# Point mutations in a minibinder against a DUF429 protein

The target is a DUF429 domain-containing protein from Thermodesulfobacteriota, possibly one domain of it: MFYFLGIDIAGSKNTWVIALKNEDKILKLCPLLSLETPSFPSYIEDFSLIINFCKKNKVLAVSIDAPLSFSFKDKKGLRISDKALKELLPKKARSWVVSYHTLMAVPIRALLLSEALSPFCGTIIETHPRASFYFCLPENKKELAFIYKKSLPEDEKNFLIEWLKEKFNLSIDFEFNLTEGILDAIMCALACYFYHRMPEKLIFLPGEEALKGFGPFVVISF

The starting design is a 91-residue helical minibinder: MHRFAREPRHYRLLVSVMRHAYGAKSDRQAERILERLYRWYKRNHHRHHDYHRRRRAFKRYFKRVLREELGINNDRVDDMADVLMYLFKRQ

The predicted pose of the binder on its target:
């Protein structure tokens, strides 16, 4: 029995963590109370819930929605991996990939969390859940990747829950309100599940040599 | 190693953020900002056992340093203050 964590790390008041449990051949969404709501306050000192989970459980991989490696060559803070991901996205979606300068404290928070988790979990990877979401959506539903951060109608939430079950063979046996933060964290967790189980379902983005941290940087595309 | 950063990756990243997100004009100015924040934190952190009061006081000083060094009023200090306090505590 193994776990995969997905972390949508944002500011101290808006960090979402999702655990997926892999038992036998079943991948299951976990209804952990502390993992289903924003961790408030979500500052560095309060990461203990995530760290304690990794101490008590076999966490094979953790996937974080933030830059975990850095380059100082580009004056705007764009990495080779950022530019590569922009090229894979349609022009109107390229603004989803932002520089670590724009993200300010977020990459530093993510790096500190990764360092704290690394003694207690397997692999720590970087991902971009919005890009994965876009790539994995059926063609006639791709517009959801453009609107879900602003609003998500109830019928689209129902579609997405069934889509998650069918597309990723994900077992969900409880009711919850699917928010954009939870969806992003689920997509993060799926990225590290696929990294471990079916890496052919991932796009591996090119690395930077200047300041290596954690990684690789992957997105789901199938 | 710098006196408040055991990990060079943290330090280089903080300097880069001070340079390119906050607008410090040189590595030296970015380092001076960080050093001023570190010294204030070490002198004052134990005056407040309550984390929220300590954070509020640090944020006030952080904004003052940004005004003095860079001439800016930057409201995006909340999360960076948490990061810096965490790092400074462990140095």
């Amino acid at each position: 029995m193994f776990y995969f964590l997905g972390i949508d790390i944002a500011g101290s008041k808006n960090t979402w963590v999702i655990a997926l449990k892999n038992e036998d051949k079943i991948l299951k969404l976990c209804p952990l109370l502390s993992l289903e709501t924003p961790s408030f306050p979500s500052y560095i000192e309060d990461f203990s819930l995530i760290i304690n989970f990794c101490k008590k459980n076999k966490v094979l991989a953790v996937s974080i929605d933030a830059p975990l490696s850095f380059s100082f060559k580009d004056k705007k803070g764009l990495r080779i991996s950022d530019k590569a991901l922009k090229e894979l996205l349609p022009k109107k979606a390229r603004s989803w990939v932002v520089s670590y300068h724009t993200l300010m404290a977020v990459p530093i928070r993510a790096l500190l969390l990764s360092e704290a988790l690394s003694p207690f979990c397997g692999t720590i990877i970087e991902t971009h859940p919005r890009a994965s979401f876009y790539f994995c959506l059926p063609e006639n539903k791709k517009e959801l990747a453009f609107i879900y951060k602003k609003s998500l109608p109830e019928d689209e939430k129902n579609f997405l829950i069934e889509w998650l079950k069918e597309k990723f063979n994900l077992s969900i046996d409880f009711e919850f309100n699917l928010t954009e933060g939870i969806l992003d964290a689920i997509m993060c967790a799926l990225a590290c599940y696929f990294y471990h189980r079916m890496p052919e379902k991932l796009i591996f983005l090119p690395g930077e040599e200047a300041l290596k941290g954690f990684g690789p940087f992957v997105v789901i595309s199938f | 190693m710098h006196r408040f950063a055991r990990e060079p990756r943290h330090y280089r990243l903080l300097v880069s953020v001070m340079r390119h997100a906050y607008g410090a004009k040189s590595d030296r100015q970015a380092e001076r900002i960080l050093e001023r924040l570190y010294r204030w934190y070490k002198r004052n952190h134990h005056r407040h056992h309550d984390y929220h009061r300590r954070r509020r006081a640090f944020k006030r000083y952080f904004k003052r340093v940004l005004r003095e060094e860079l001439g800016i009023n930057n409201d995006r200090v909340d999360d960076m203050a948490d990061v810096l306090m965490y790092l400074f505590k462990r140095q």

The site centers on a largely hydrophobic stretch of the target that includes Tyr100, His101, Met104, Ala105, Ile108 and Leu112, with Glu115 at its end. Target loops add Ser12, Tyr43 to Glu45, Phe70, Phe72, Leu211 and Lys212. The binder meets this surface mainly with helices 1 and 4.

All structures and binding outcomes here are computed predictions, and none was measured in an experiment. Each mutant is compared with the reference, the best design so far, which is initially the starting design.

## Y51H

Binder Tyr51, in helix 3, rests against target Tyr43. Provided Y51H is present, the binder's predicted hold on the target stays about the same. His51 leaves Tyr43 and only grazes target Glu45, so this aromatic pairing seems dispensable. The reference is unchanged.

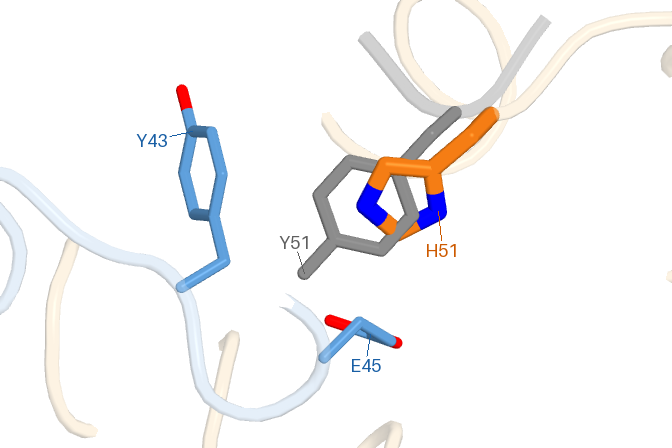
Y51H beside target Tyr43 and Glu45, with the old side chain gray, the new one orange and target residues blue. In every panel, a dashed line is a polar contact in that particular model; a bond that most other predictions lack is treated as absent in the text.

## L13F and R90K

Binder Leu13, in helix 1, lies against target Phe70, Tyr100 and Ile108, while Arg90 in helix 4 has no lasting contact. With L13F and R90K, the binder is expected to bind about as tightly.

Phe13 keeps those partners and adds target Pro107, and Lys90 stays clear of the target. Nearby, binder His10 loses target Leu111 and binder Leu14 loses target Ile108. The hydrophobic patch apparently accepts a ring, perhaps at some cost to neighboring contacts. Neither mutation is kept.

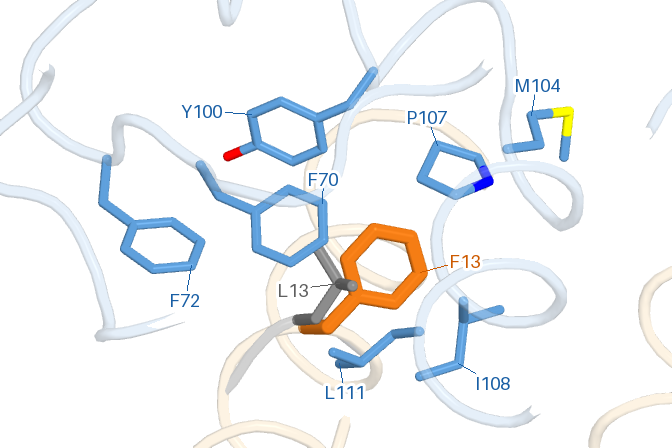
L13F among target Phe70, Tyr100, Pro107 and Ile108.

## E7L

Binder Glu7, in the loop before helix 1, just brushes target Glu115. The predicted outcome of E7L for engagement of the target is no real change. Leu7 finds no regular partner. Separating like charges could help in principle, but this encounter is probably too marginal to matter, and Glu7 stays.

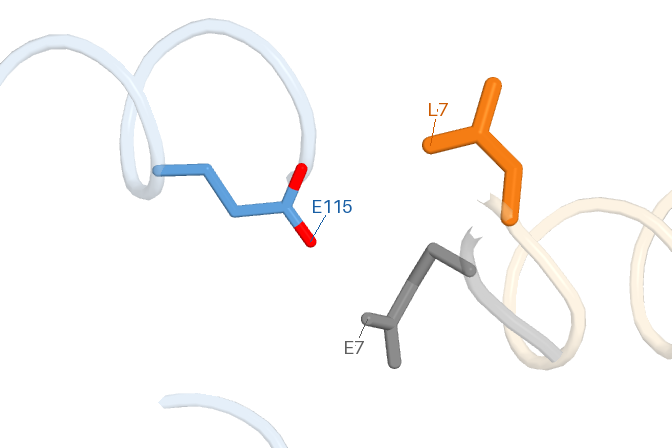
E7L near target Glu115.

## R76K

Binder Arg76, in the loop before helix 4, leans on target Met104. What R76K produces in the model is essentially unaltered binding. Lys76 also reaches Met104, as one might expect of another long, positive side chain with a hydrocarbon stem. The reference keeps Arg76.

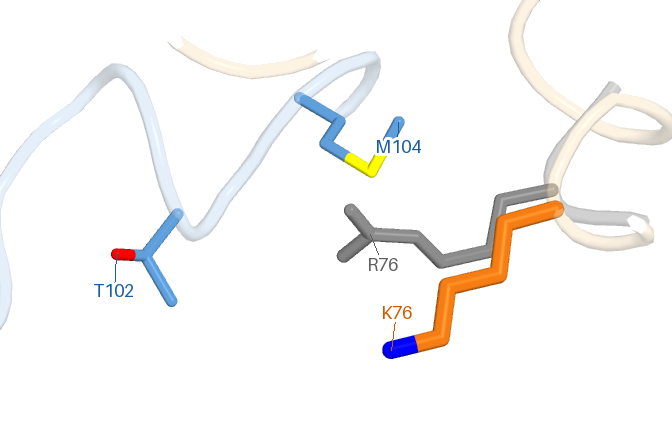
R76K beside target Thr102 and Met104.

## A21L

Binder Ala21, in helix 1, also touches target Met104. Provided A21L is present, the binder's grip is predicted to hold steady. Leu21 still meets Met104, but binder Tyr22 no longer does, so the extra bulk may simply trade one contact for another. It is not carried forward.

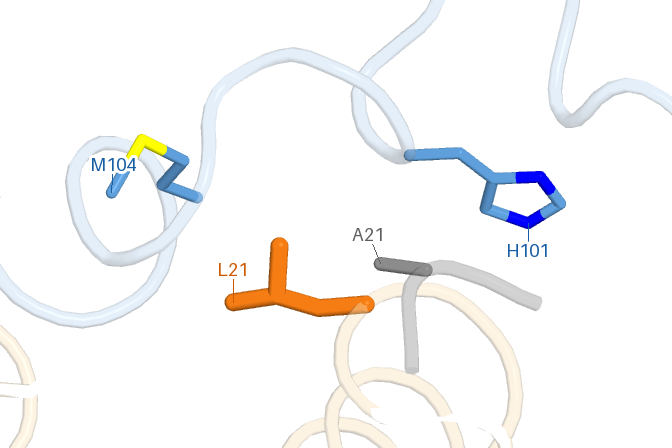
A21L next to target His101 and Met104.

## R76D

This mutation reverses the charge of binder Arg76, which lies against target Met104. With R76D, the binder is expected to bind about as tightly as the reference. The short Asp76 scarcely reaches Met104, while binder Val17 settles against it. Neither length nor positive charge seems essential at position 76, and Arg76 remains.

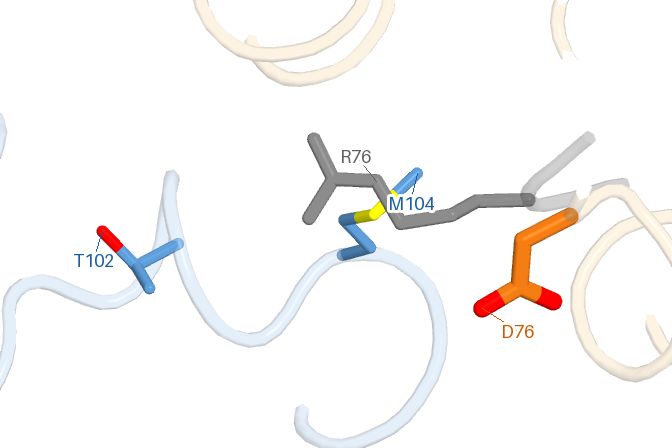
R76D near target Thr102 and Met104.

## V17A and M80N

Binder Val17, in helix 1, skims target Met104, and Met80 in helix 4 lies across target Ala105 and Ile108. The predicted outcome of V17A with M80N is a loss of engagement.

Ala17 falls out of contact. Asn80 touches Ala105 and hydrogen-bonds to its backbone, but no longer reaches Ile108. Both mutations remove hydrophobic surface, and the hydrogen bond probably cannot make up for that. Their separate shares are unknown, and both are dropped.

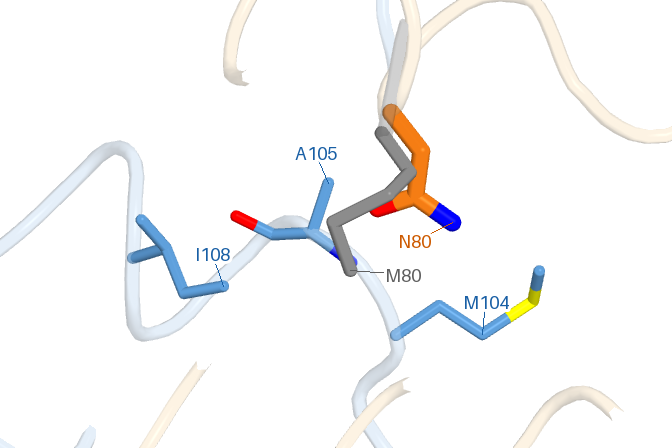
M80N beside target Met104, Ala105 and Ile108.

## K63R

Binder Lys63, in helix 3, has no consistent contact with the target. What K63R produces, according to the prediction, is tighter binding.

Arg63 does not contact the target either. Elsewhere, binder Arg9 settles against target Leu111 and Glu115, while binder His10 loses Leu111 and binder Asp79 loses target Gly11. These shifts do not explain the gain, though an indirect effect through the binder's own fold is possible. This mutant becomes the reference.

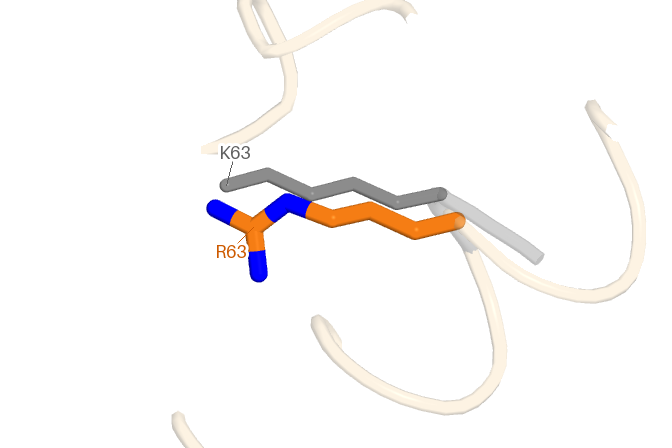
K63R, with no target residue near enough to be drawn.

## Y22F and M80L

Binder Tyr22, in helix 1, touches target Met104, and Met80 starts out against target Ala105 and Ile108. Provided Y22F and M80L are present, the binder's hold is predicted to loosen sharply.

Phe22 keeps Met104, while Leu80 meets Met104 and Ala105 but misses Ile108. Binder Asp79 loses its hydrogen bonds to target Ser12, and binder Tyr51 leaves target Tyr43. Branched leucine may fit less well than flexible methionine and displace helix 4. Both mutants that replace Met80 fare worse, but each carries a second mutation, so the missing Tyr22 hydroxyl could also matter here. The pair is discarded.

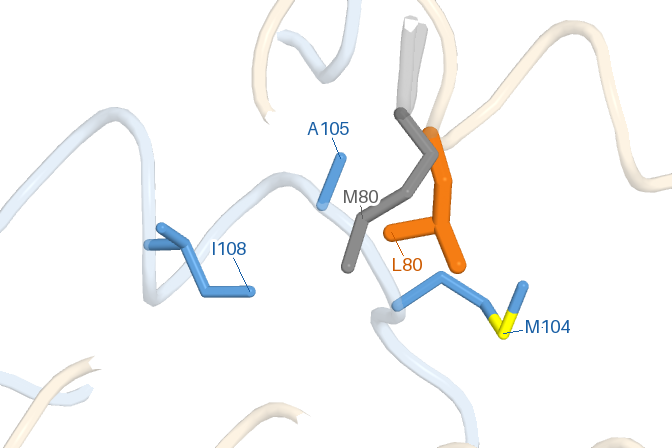
M80L against target Met104 and Ala105, with Ile108 nearby.

## A21S and L87I

Binder Ala21 touches target Met104, and Leu87 in helix 4 rests on target Leu112. With A21S and L87I, the binder is expected to bind more tightly.

Ser21 keeps Met104 and adds a hydrogen bond to the backbone of target His101, although binder Ser16 loses its own bond to that residue. Ile87 preserves the Leu112 contact. The new hydrogen bond or a better hydrophobic fit could be responsible, and neither mutation is tested alone. Both join K63R in the reference.

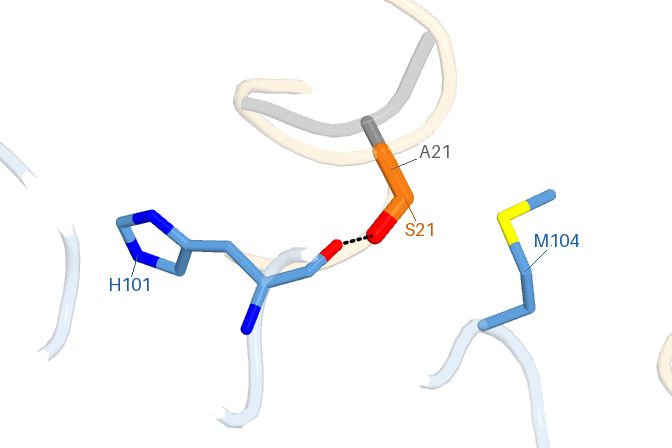
A21S beside target His101 and Met104.

## R76M

Binder Arg76 still lies against target Met104. The computed outcome of R76M for engagement is no appreciable change. Met76 keeps that contact without a charge. Since lysine, aspartate and methionine all perform much like arginine, this loop position appears permissive. Arg76 is retained.

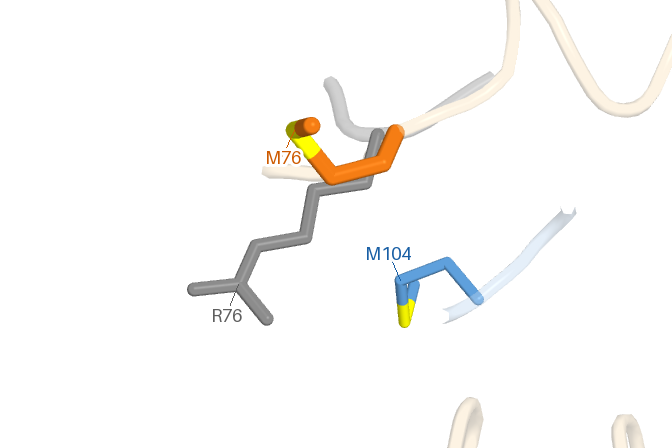
R76M against target Met104.

## L14P

In the current reference, binder Leu14 in helix 1 only grazes target Ile108. What L14P produces is, by prediction, much the same binding. Pro14 makes a steadier contact with Ile108. Proline lacks a backbone NH and usually strains a helix, so this tolerance deserves caution, and the contacts do not explain it. Leu14 stays.

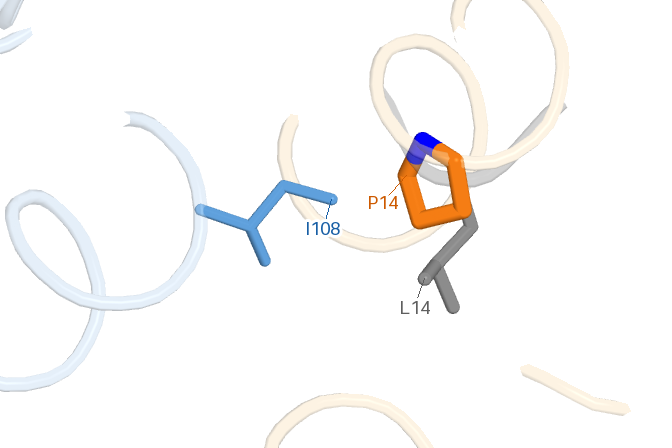
L14P next to target Ile108.

## V83E

Binder Val83, in helix 4, now touches target Ile108 and Arg109. Provided V83E is present, the modelled hold on the target remains about level.

Glu83 keeps both partners, reaches target Leu112 and forms a salt bridge with Arg109. Meanwhile, binder Asp79 loses its backbone hydrogen bond and close fit with target Ser12, and binder Tyr51 loses target Tyr43. Those losses, along with the cost of stripping water from a carboxylate, may cancel the benefit. The reference keeps Val83.

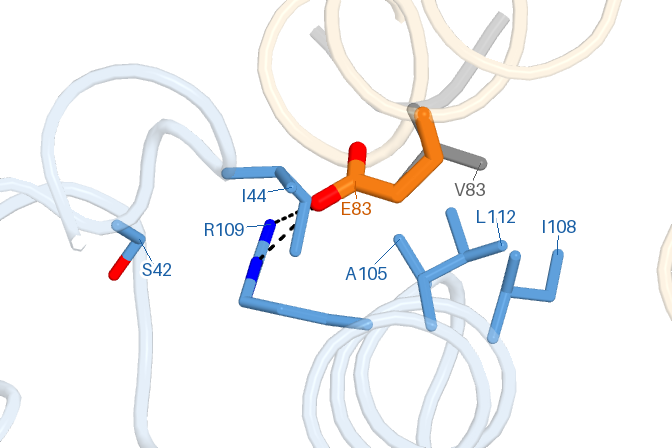
V83E among target Ile108, Arg109 and Leu112.

## I87R

Binder Ile87 sits against target Leu112. With I87R, the binder is expected to bind far less tightly. Arg87 makes no lasting contact with the target, and no other contact is lost. Because this is a single mutation, it is good evidence that the position favors an aliphatic side chain, presumably because a charged group is a poor partner for Leu112. Ile87 is retained.

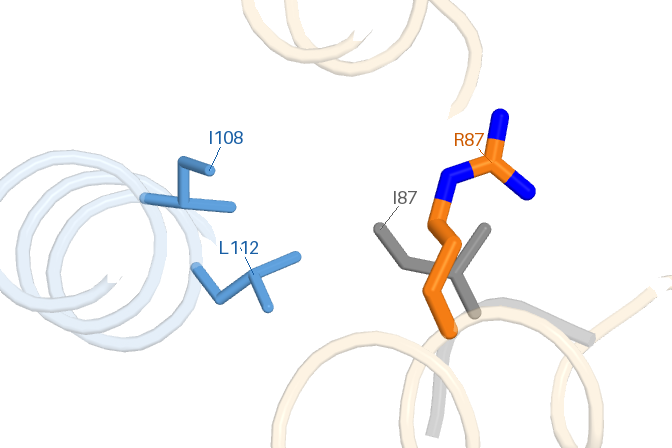
I87R near target Ile108 and Leu112.

## R9A

Binder Arg9, in helix 1, lies against target Leu111, Glu115 and Leu211 and forms a salt bridge with Glu115. The predicted outcome of R9A for engagement is an improvement.

Ala9 only brushes target Phe72, Leu111 and Lys212. However, binder His10 and Ile87 now reach target Ile108, and binder Leu13 gains Phe72. Binder Met80 loses Ile108, and the hydrogen bonds from binder Ser16 to target Tyr100 and from binder Ser21 to target His101 disappear.

Removing the long side chain plausibly lets the helices settle differently onto the hydrophobic surface, which may be worth more than the polar contacts given up. R9A enters the reference.

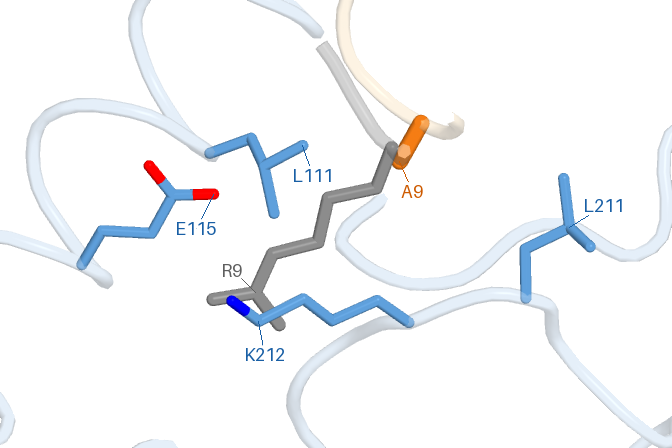
R9A near target Leu111, Glu115, Leu211 and Lys212.

## R12M

Binder Arg12, in helix 1, rests against target Phe72. What R12M produces is predicted to be nearly unaltered binding. Met12 makes the same contact, suggesting that a long side chain matters more to it than the charge does. Arg12 stays.

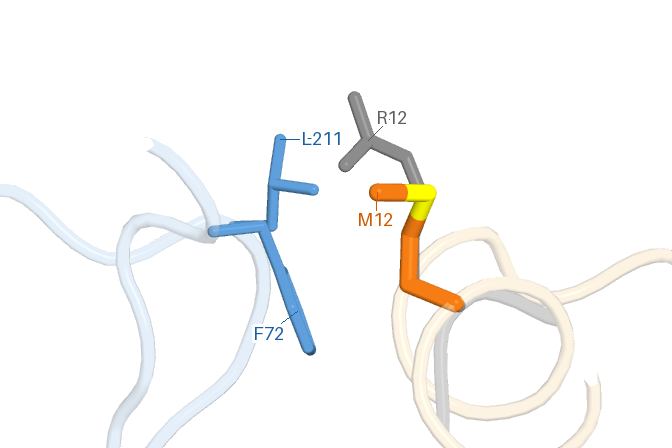
R12M beside target Phe72 and Leu211.

## R55A and R90Y

Binder Arg55, in helix 3, just reaches target Ser42, and in this reference Arg90 forms a salt bridge with target Glu45. Provided R55A and R90Y are present, the binder's hold is expected to stay about the same.

Neither new residue keeps a regular contact, but binder Asp82 gains a salt bridge with target Arg109 and a hydrogen bond to the backbone of target Ile44. These may compensate, or the lost contacts may contribute little. Neither mutation is kept.

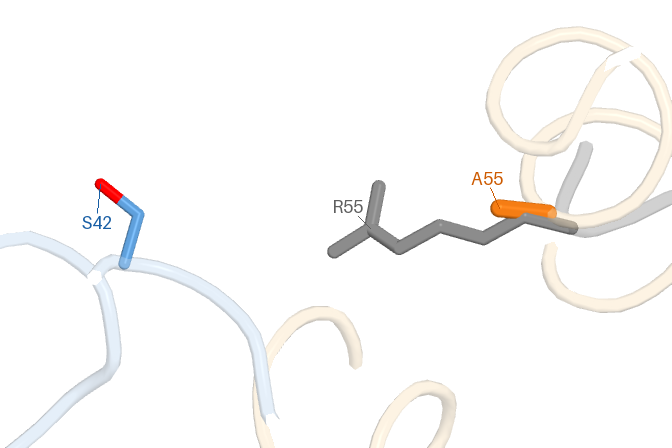
R55A near target Ser42.

## The resulting design

The best design carries R9A, A21S, K63R and L87I. It is predicted to bind far better than the starting design, and its interface is modelled with confidence.

Its sequence is: MHRFAREPAHYRLLVSVMRHSYGAKSDRQAERILERLYRWYKRNHHRHHDYHRRRRAFKRYFRRVLREELGINNDRVDDMADVLMYIFKRQ

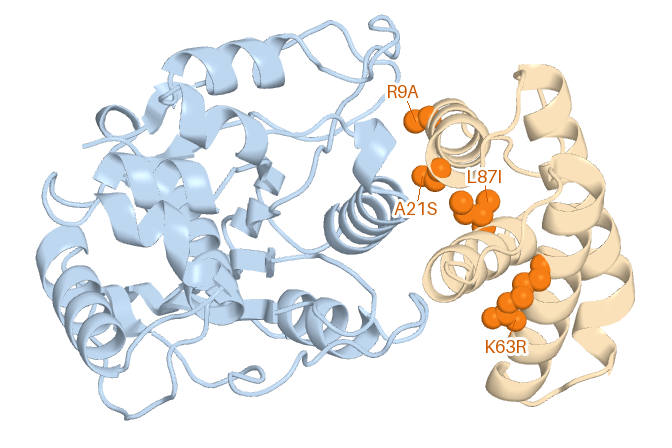
The final complex, with the target pale blue, the binder pale orange and side chains that differ from the start as orange spheres.

## What this target wants from a binder

The predictions favor hydrophobic coverage of target Ile108 and Leu112, supplied by binder His10, Leu13, Val83, Tyr86 and Ile87. The clearest requirement is an aliphatic residue such as isoleucine or leucine at position 87, where arginine should be avoided. Position 13 accepts leucine or phenylalanine against target Phe70 and Tyr100.

Around target Met104 and Ala105, the predictions favor keeping binder Val17, Tyr22 and Met80, although that evidence comes from double mutants. Serine at 21 is favored together with Ile87, but its hydrogen bond does not persist in the final model. Alanine is preferred over arginine at position 9, and arginine over lysine at 63, the latter for no evident reason.

Polar contacts frame the patch, including binder Asp79 with target Ser12, binder His10 with target Glu115 and binder Lys89 with target Glu45. None of these binder residues is mutated here, so their value is uncertain. Binder positions 7, 12, 51 and 76 tolerate the replacements tried. Adding a salt bridge at position 83 brings no predicted gain and removing one at position 9 helps, so the predictions favor a good hydrophobic fit over extra charge pairs.